Designing a minibinder for holo-[acyl-carrier-protein] synthase

This site on holo-[acyl-carrier-protein] synthase from Corynebacterium poses a mixed chemical problem. Greasy helix side chains lie beside charged ones, flanked by loops with exposed backbone. A binder has to cover the nonpolar surface without stranding the polar groups it buries. All structures and binding changes here are computed, with nothing measured in the lab.

Target: MQHNPASTAGSTPRFYIGVDLVHVPSFSEQLHQVGSRFASGVFSALETRVAKTKPETQRPAHLAGRWAAKEAFIKAWSQALYGRAPIIAPEELDWSEIEIRPDAHGRIQLGLRGRVHRALKECFGPNLPQPQLSISHDGDYAIAQCLLQLPE

Starting binder: ERRISLDELREQLRRYAERSGNARFAEYASRAMRRFAEANRAATGRDELPVESAVPFMDKMIIIDRYFRAMQ

The predicted pose of the binder on its target:
Amino acid sequence: MQHNPASTAGSTPRFYIGVDLVHVPSFSEQLHQVGSRFASGVFSALETRVAKTKPETQRPAHLAGRWAAKEAFIKAWSQALYGRAPIIAPEELDWSEIEIRPDAHGRIQLGLRGRVHRALKECFGPNLPQPQLSISHDGDYAIAQCLLQLPE
Amino acid sequence: ERRISLDELREQLRRYAERSGNARFAEYASRAMRRFAEANRAATGRDELPVESAVPFMDKMIIIDRYFRAMQ
Repeated sequence: MQHNPASTAGSTPRFYIGVDLVHVPSFSEQLHQVGSRFASGVFSALETRVAKTKPETQRPAHLAGRWAAKEAFIKAWSQALYGRAPIIAPEELDWSEIEIRPDAHGRIQLGLRGRVHRALKECFGPNLPQPQLSISHDGDYAIAQCLLQLPE
Repeated sequence: ERRISLDELREQLRRYAERSGNARFAEYASRAMRRFAEANRAATGRDELPVESAVPFMDKMIIIDRYFRAMQ
């Protein structure tokens, strides 16, 4: 029985990568549909406040990047759980608990809260390094990458 | 106010799931649509609802689709 349940017959990878690409116009249509609760359901109060500091015409692209980052994180986590069942059921995942936080200069960090935070610690222990994020925008697309480093 | 039939909502969700291309999501969505329709009929006695009342259900389906996409 391995002490690291993510181990396979070979060496255990220490790093896992998730990538996500979001088409901004389609995302914008979803955000602006009358009656929609999508944005309030997936973005935290902080993320909403940060988006409001952007010019209105840039907000969909900004939020698309934040959404891509949340998805990239989930993909990295899913890859690290290769061979294991998902920890959080689809209807139980609160995406606002995967929070992208800016510093005073606009650099970003991942802030995990609630059930997501607890589940990640349960999977990999309390000493998991901060997952790293990068977001880029070009043309009609936003892309995000997440690097998840397992503890030694 | 604009209204949508449960049959048209089911077809909209079916078309969305087809474009998504994820079989696990498609199966989930089919079951969720059945439960949603049953709940609407139980609550209202009707096979229709206001369009604005259907949007939160579609939002949830889209969010869950992205969950299933992330698992690929």

The 72-residue binder meets the target through its third helix. Edits always refer to the binder, and each round is compared with the working design, the best so far.

Round 1. Do D59→M, R66→L and Y67→D make the binder stickier?

Prediction: No, far less sticky. Beforehand, on helix 3, D59 hydrogen-bonds to target S36 and the backbone of target R37 and F38, R66 forms salt bridges with target D20 and E71, and Y67 lies against the target's I88–L93 stretch. The variant has no reliable placement, and any of these edits could be responsible.

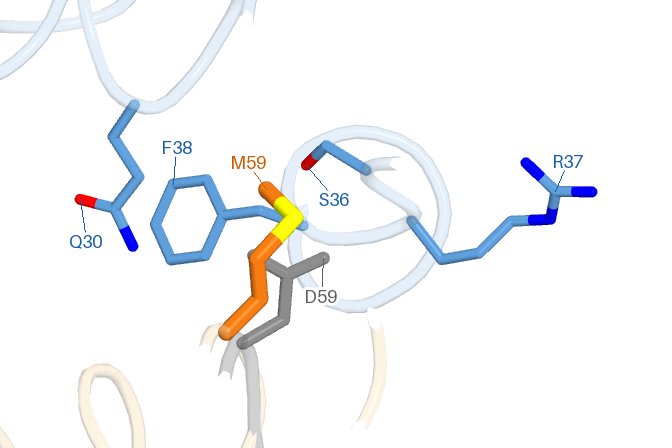
D59→M laid onto the earlier pose near target S36, R37 and F38, with the old side chain gray, the new orange and target residues blue. In every panel, a dashed line is a polar contact in that particular model; the text counts only contacts that most of the models share.

Round 2. Would ordering V55→P, I64→K and R66→H give a better binder?

Prediction: No, a worse one. Binder H66 hydrogen-bonds to target E71 but loses the salt bridges, while K64 still touches target P90. Binder P55 keeps target G35 and lets go of Q33 and S36. Both lost charge pairing and a loosened loop contact are plausible costs.

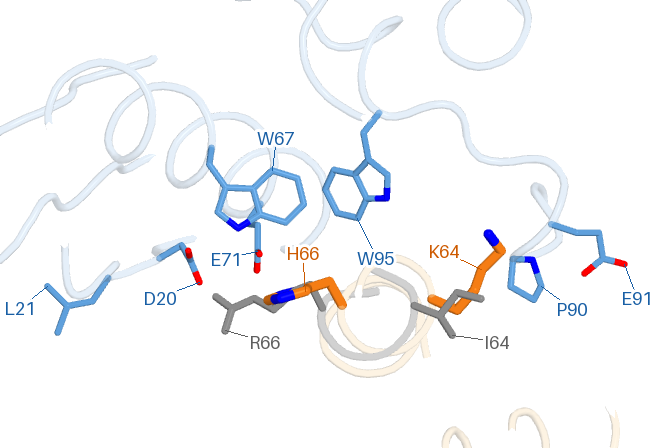
R66→H and I64→K with target D20, W67, E71 and P90.

Round 3. Is Y67→I worth keeping?

Prediction: No, binding declines. Isoleucine retains target P90 and L93 and reaches W95, but gives up I88 and A89, including the hydrogen bond to the I88 backbone. Greasiness alone seems insufficient here.

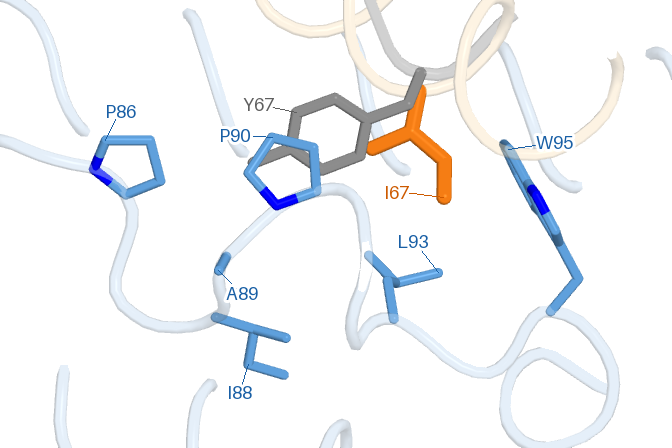
Y67→I with target I88, A89, P90, L93 and W95.

Round 4. What is the net effect of P56→Q?

Prediction: A gain in binding. On helix 3, proline only grazes target G35. Glutamine hydrogen-bonds to that residue's backbone and rests against target R37, although binder E52 loses target V34. An amide can donate a hydrogen bond where proline cannot, which probably suits this exposed loop. The edit enters the working design.

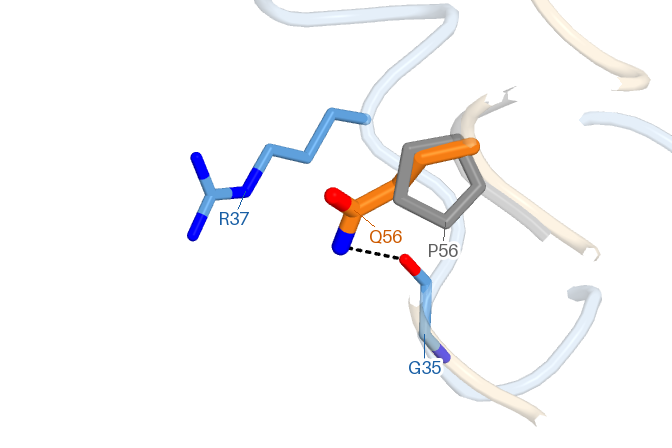
P56→Q with target G35 and R37.

Round 5. Do K60→L and M71→S make the binder stickier?

Prediction: No, much less sticky. Binder position 60 has no lasting target contact either way. Near the end of helix 3, M71 covers target I74 and makes a backbone hydrogen bond to target S78, whereas serine merely brushes S78. Lost nonpolar cover is a likely cost, though it is not tested alone.

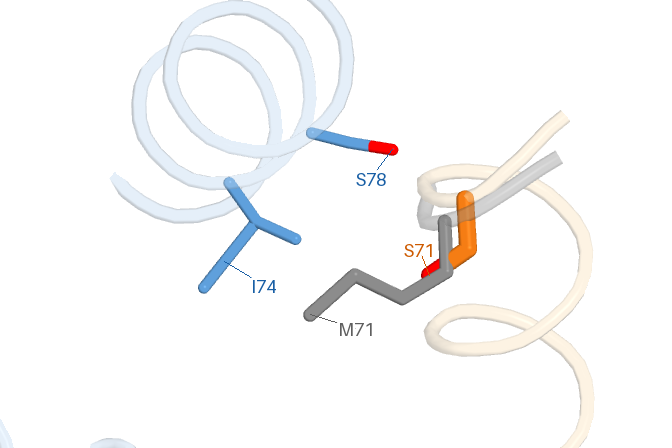
M71→S with target I74 and S78.

Round 6. Would Q56→F with I63→L give a better binder?

Prediction: No, a worse one. Binder L63 adds target W67 to isoleucine's contacts with target F38, V42 and W95. Binder F56 still touches target R37 but cannot make the hydrogen bond to G35, a loss that may outweigh the extra packing.

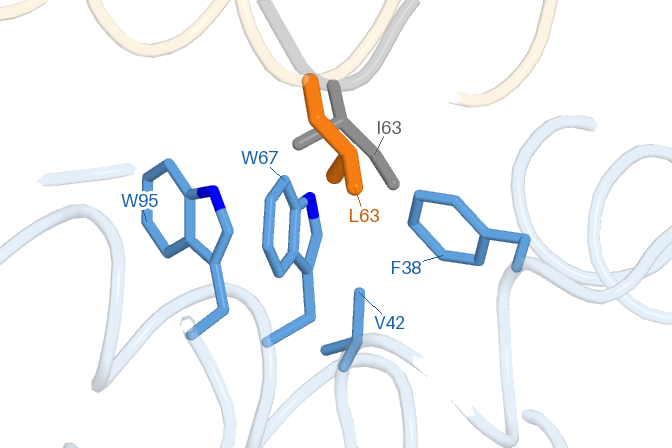
I63→L with target F38, V42, W67 and W95.

Round 7. Are V55→H, A70→V and M71→V worth adopting?

Prediction: No, binding declines sharply. Originally binder V55 touches target Q33 and S36, while A70 and M71 meet target I74. The variant cannot be placed with confidence, so contacts offer no explanation, though valine is generally a poorer helix former than alanine or methionine.

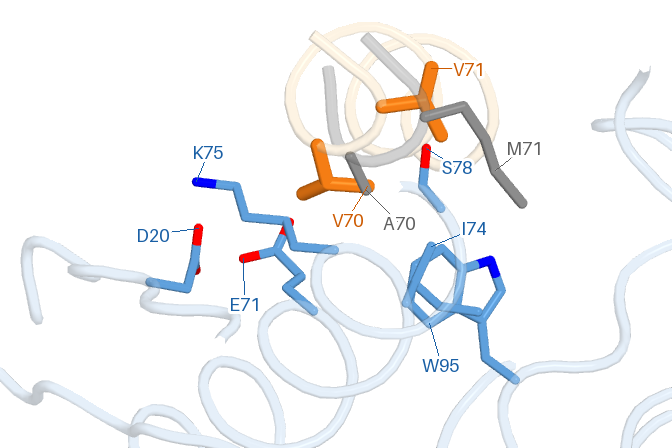
A70→V and M71→V with target I74, K75 and S78.

Round 8. What is the net effect of D59→K, K60→R and Q72→D?

Prediction: A large loss, with no dependable pose. Of the replaced residues, only D59 holds the target steadily, making it the main suspect. A carboxylate can accept hydrogen bonds from backbone NH groups, and lysine cannot.

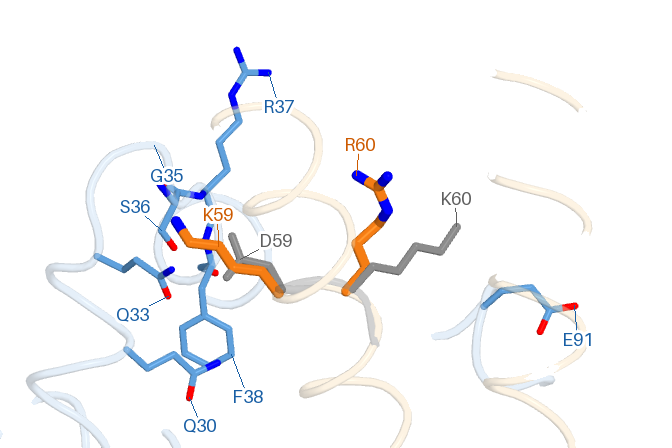
D59→K and K60→R laid onto the earlier pose near target S36, R37 and F38.

Round 9. Do I63→L and Y67→W make the binder stickier?

Prediction: Yes, stickier. Binder L63 again reaches target W67. The binder's new tryptophan preserves tyrosine's contacts, including the hydrogen bond to the target I88 backbone, and extends to target P86. A broader ring that still donates a hydrogen bond seems to suit this loop, though the edits' contributions are not separated. Both are carried forward.

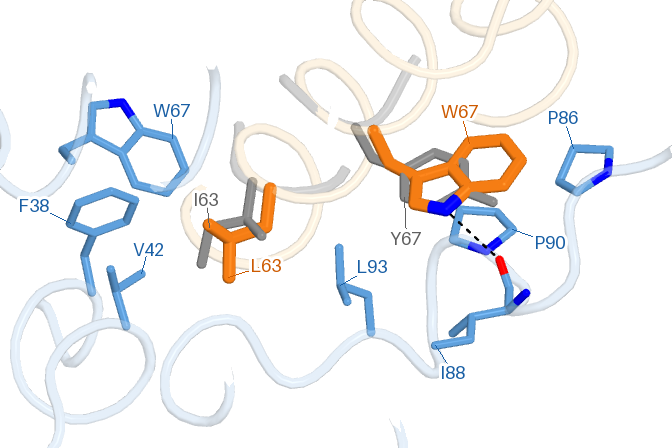
Y67→W and I63→L with target F38, V42, W67, P86, I88 and P90.

Round 10. Would ordering A39→E, A54→G and V55→T give a better binder?

Prediction: Yes, a better one. Binder positions 39 (helix 2) and 54 (helix 3) stay clear of the target. T55 keeps valine's contacts with target Q33, G35 and S36 and adds a hydrogen bond to the backbone of target V34, which binder E52 also touches again. A hydroxyl on a valine-sized side chain is the likeliest explanation. All three edits join the working design.

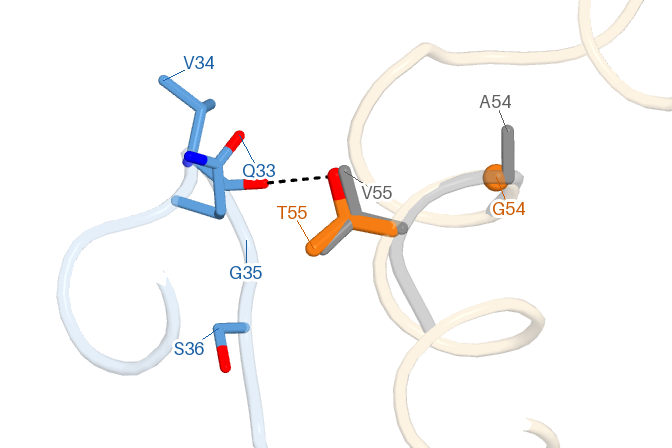
V55→T and A54→G with target Q33, V34, G35 and S36.

Round 11. Are Y28→H and A70→M worth keeping?

Prediction: No, binding declines. On helix 2, H28 hydrogen-bonds to target E91, which tyrosine only skims. Binder M70 adds target E71 and W95 to alanine's contacts with target I74, K75 and S78. These added contacts do not explain the decline.

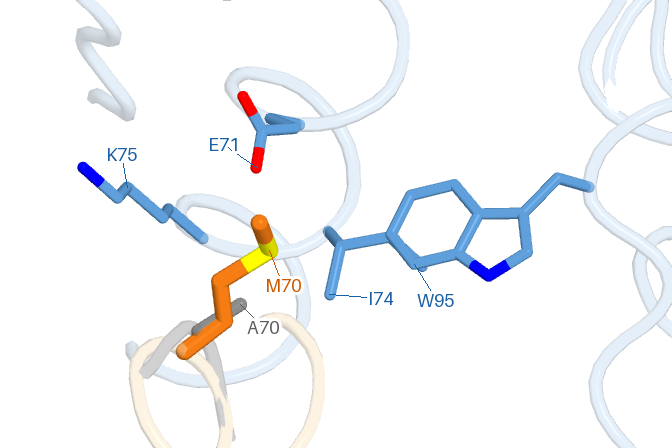
A70→M with target E71, I74, K75 and W95.

Round 12. What is the net effect of M33→F, R35→K and F68→Y?

Prediction: Essentially none, so the working design stands. Binder positions 33 and 35, on helix 2, make no stable target contact, and either ring at binder position 68 leans on target P90.

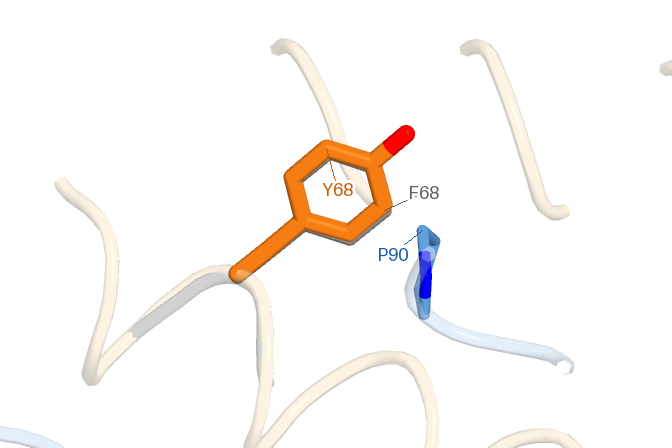
F68→Y with target P90.

Round 13. Do Y28→F, E52→L and T55→R make the binder stickier?

Prediction: No, far less sticky. Binder F28 settles against target P90 and E91, but L52 loosens from target V34 and G35. Binder R55 keeps only target Q33, and the hydrogen bonds from binder positions 55 and 56 to the loop both disappear. Arginine may be too long to nestle here.

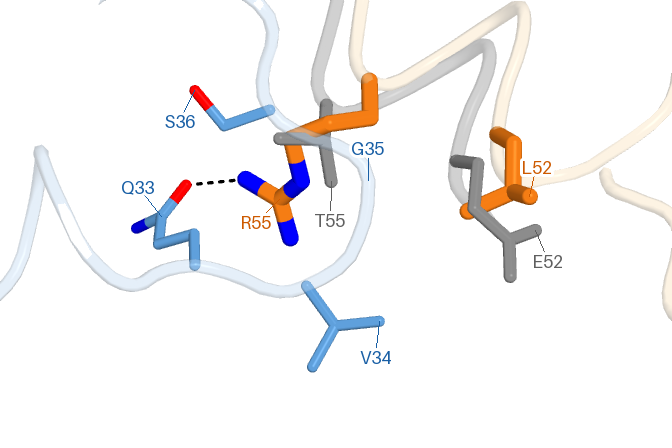
T55→R and E52→L with target Q33, V34, G35 and S36.

Round 14. Would Y28→D, D59→N and I64→M give a better binder?

Prediction: No, a much worse one, without a trustworthy pose. Binder Y28 and I64 previously lie by target P90. Asparagine resembles D59 in shape but lacks its charge, which may matter at the target's S36–F38 segment, although the accompanying edits prevent a firm conclusion.

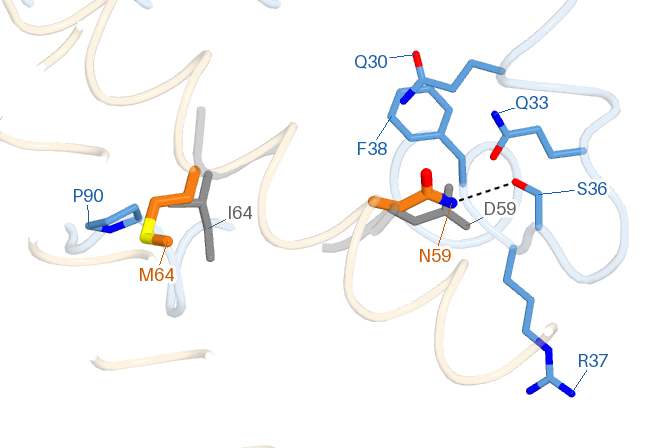
D59→N and I64→M with target S36, R37, F38 and P90.

Round 15. Are S30→R and S53→L worth adopting?

Prediction: Not especially; binding barely changes. These positions, on binder helices 2 and 3, have no persistent target contact before or after.

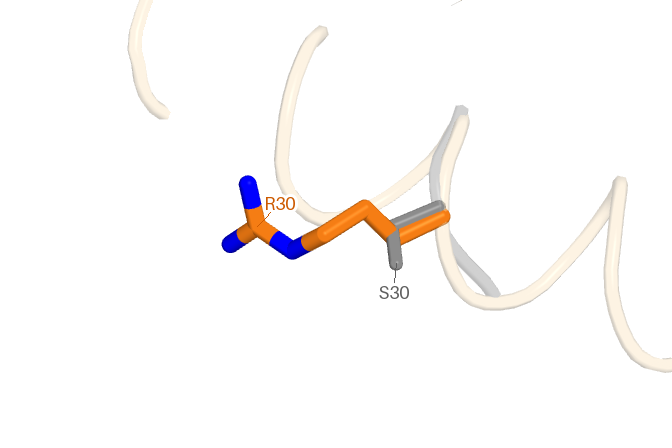
S30→R, with no target residue close enough to draw.

Round 16. What is the net effect of V51→I?

Prediction: No appreciable effect, and the edit is left out. The longer side chain on helix 3 just reaches target V34, apparently too lightly to matter.

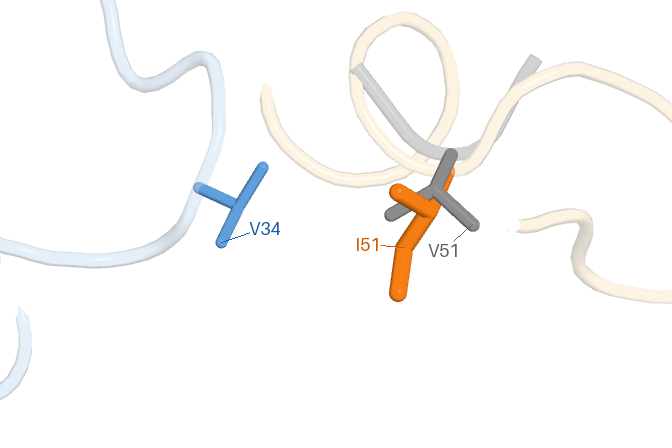
V51→I with target V34.

Round 17. Do E48→D and F68→Y make the binder stickier?

Prediction: No, about equally sticky. Binder position 48 sits on a strand without engaging the target. Binder Y68 meets target P90 as phenylalanine does, and its hydroxyl finds no target partner.

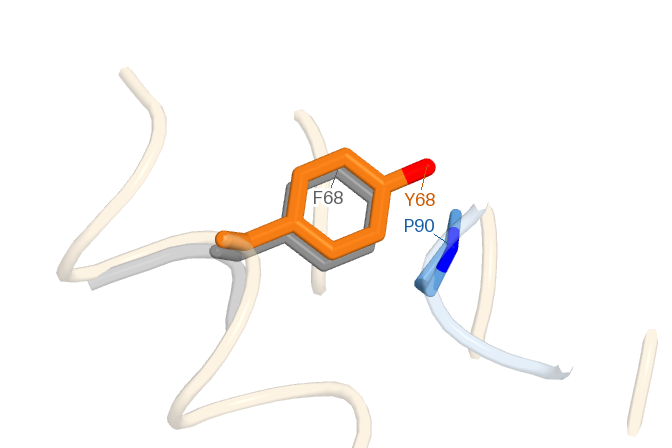
F68→Y with target P90.

Round 18. Would ordering Y28→I and I62→T give a better binder?

Prediction: No, a far worse one. Binder I28 only grazes target E91. Binder I62 sits against target Q30, whereas threonine makes glancing contact with target Q30 and F38. Weaker packing may contribute, as might changes within the binder's fold.

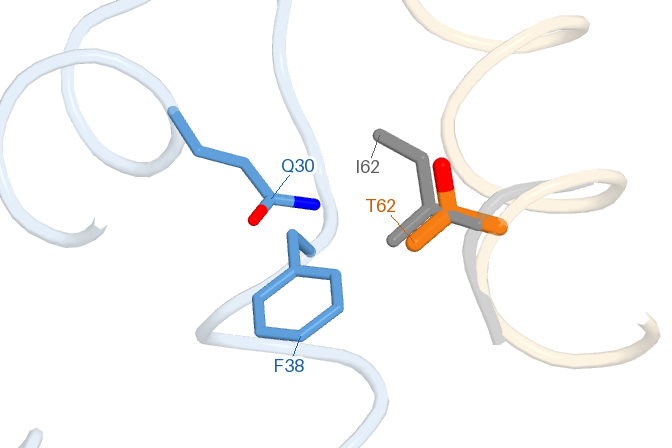
I62→T with target Q30 and F38.

The best design overall comes from round 10 and carries A39→E, A54→G, V55→T, P56→Q, I63→L and Y67→W. It is predicted to bind far better than the start, with a confidently modelled interface.

Final binder: ERRISLDELREQLRRYAERSGNARFAEYASRAMRRFAEENRAATGRDELPVESGTQFMDKMILIDRWFRAMQ

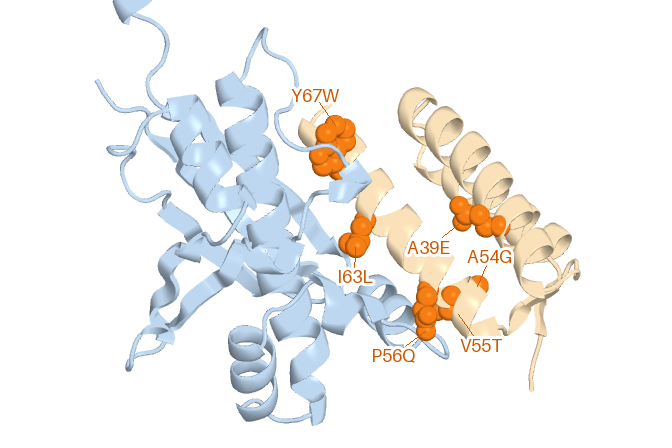
The final complex, with the target pale blue, the binder pale orange and side chains that differ from the start as orange spheres.

The predictions favor a binder helix that offers hydrogen bonds to the target's loops and nonpolar packing between them. Along the target's Q33–F38 segment, they favor compact, polar T55, the amide of Q56 and the carboxylate of D59. In the middle, binder L63 fills the patch of target F38, V42, W67 and W95, while I62 meets target Q30 and R66 pairs with target E71. Binder position 67 suits a large aromatic that can hydrogen-bond to the target I88 backbone, with I64 and F68 covering target P90. Small A70 and long, nonpolar M71 complete the interface at target I74.

The predictions argue against a nonaromatic residue at binder position 67. More tentatively, since these edits come in groups, they disfavor bulk at 55 or 70, shorter side chains at 62 or 71, and replacing Y28, D59 or R66.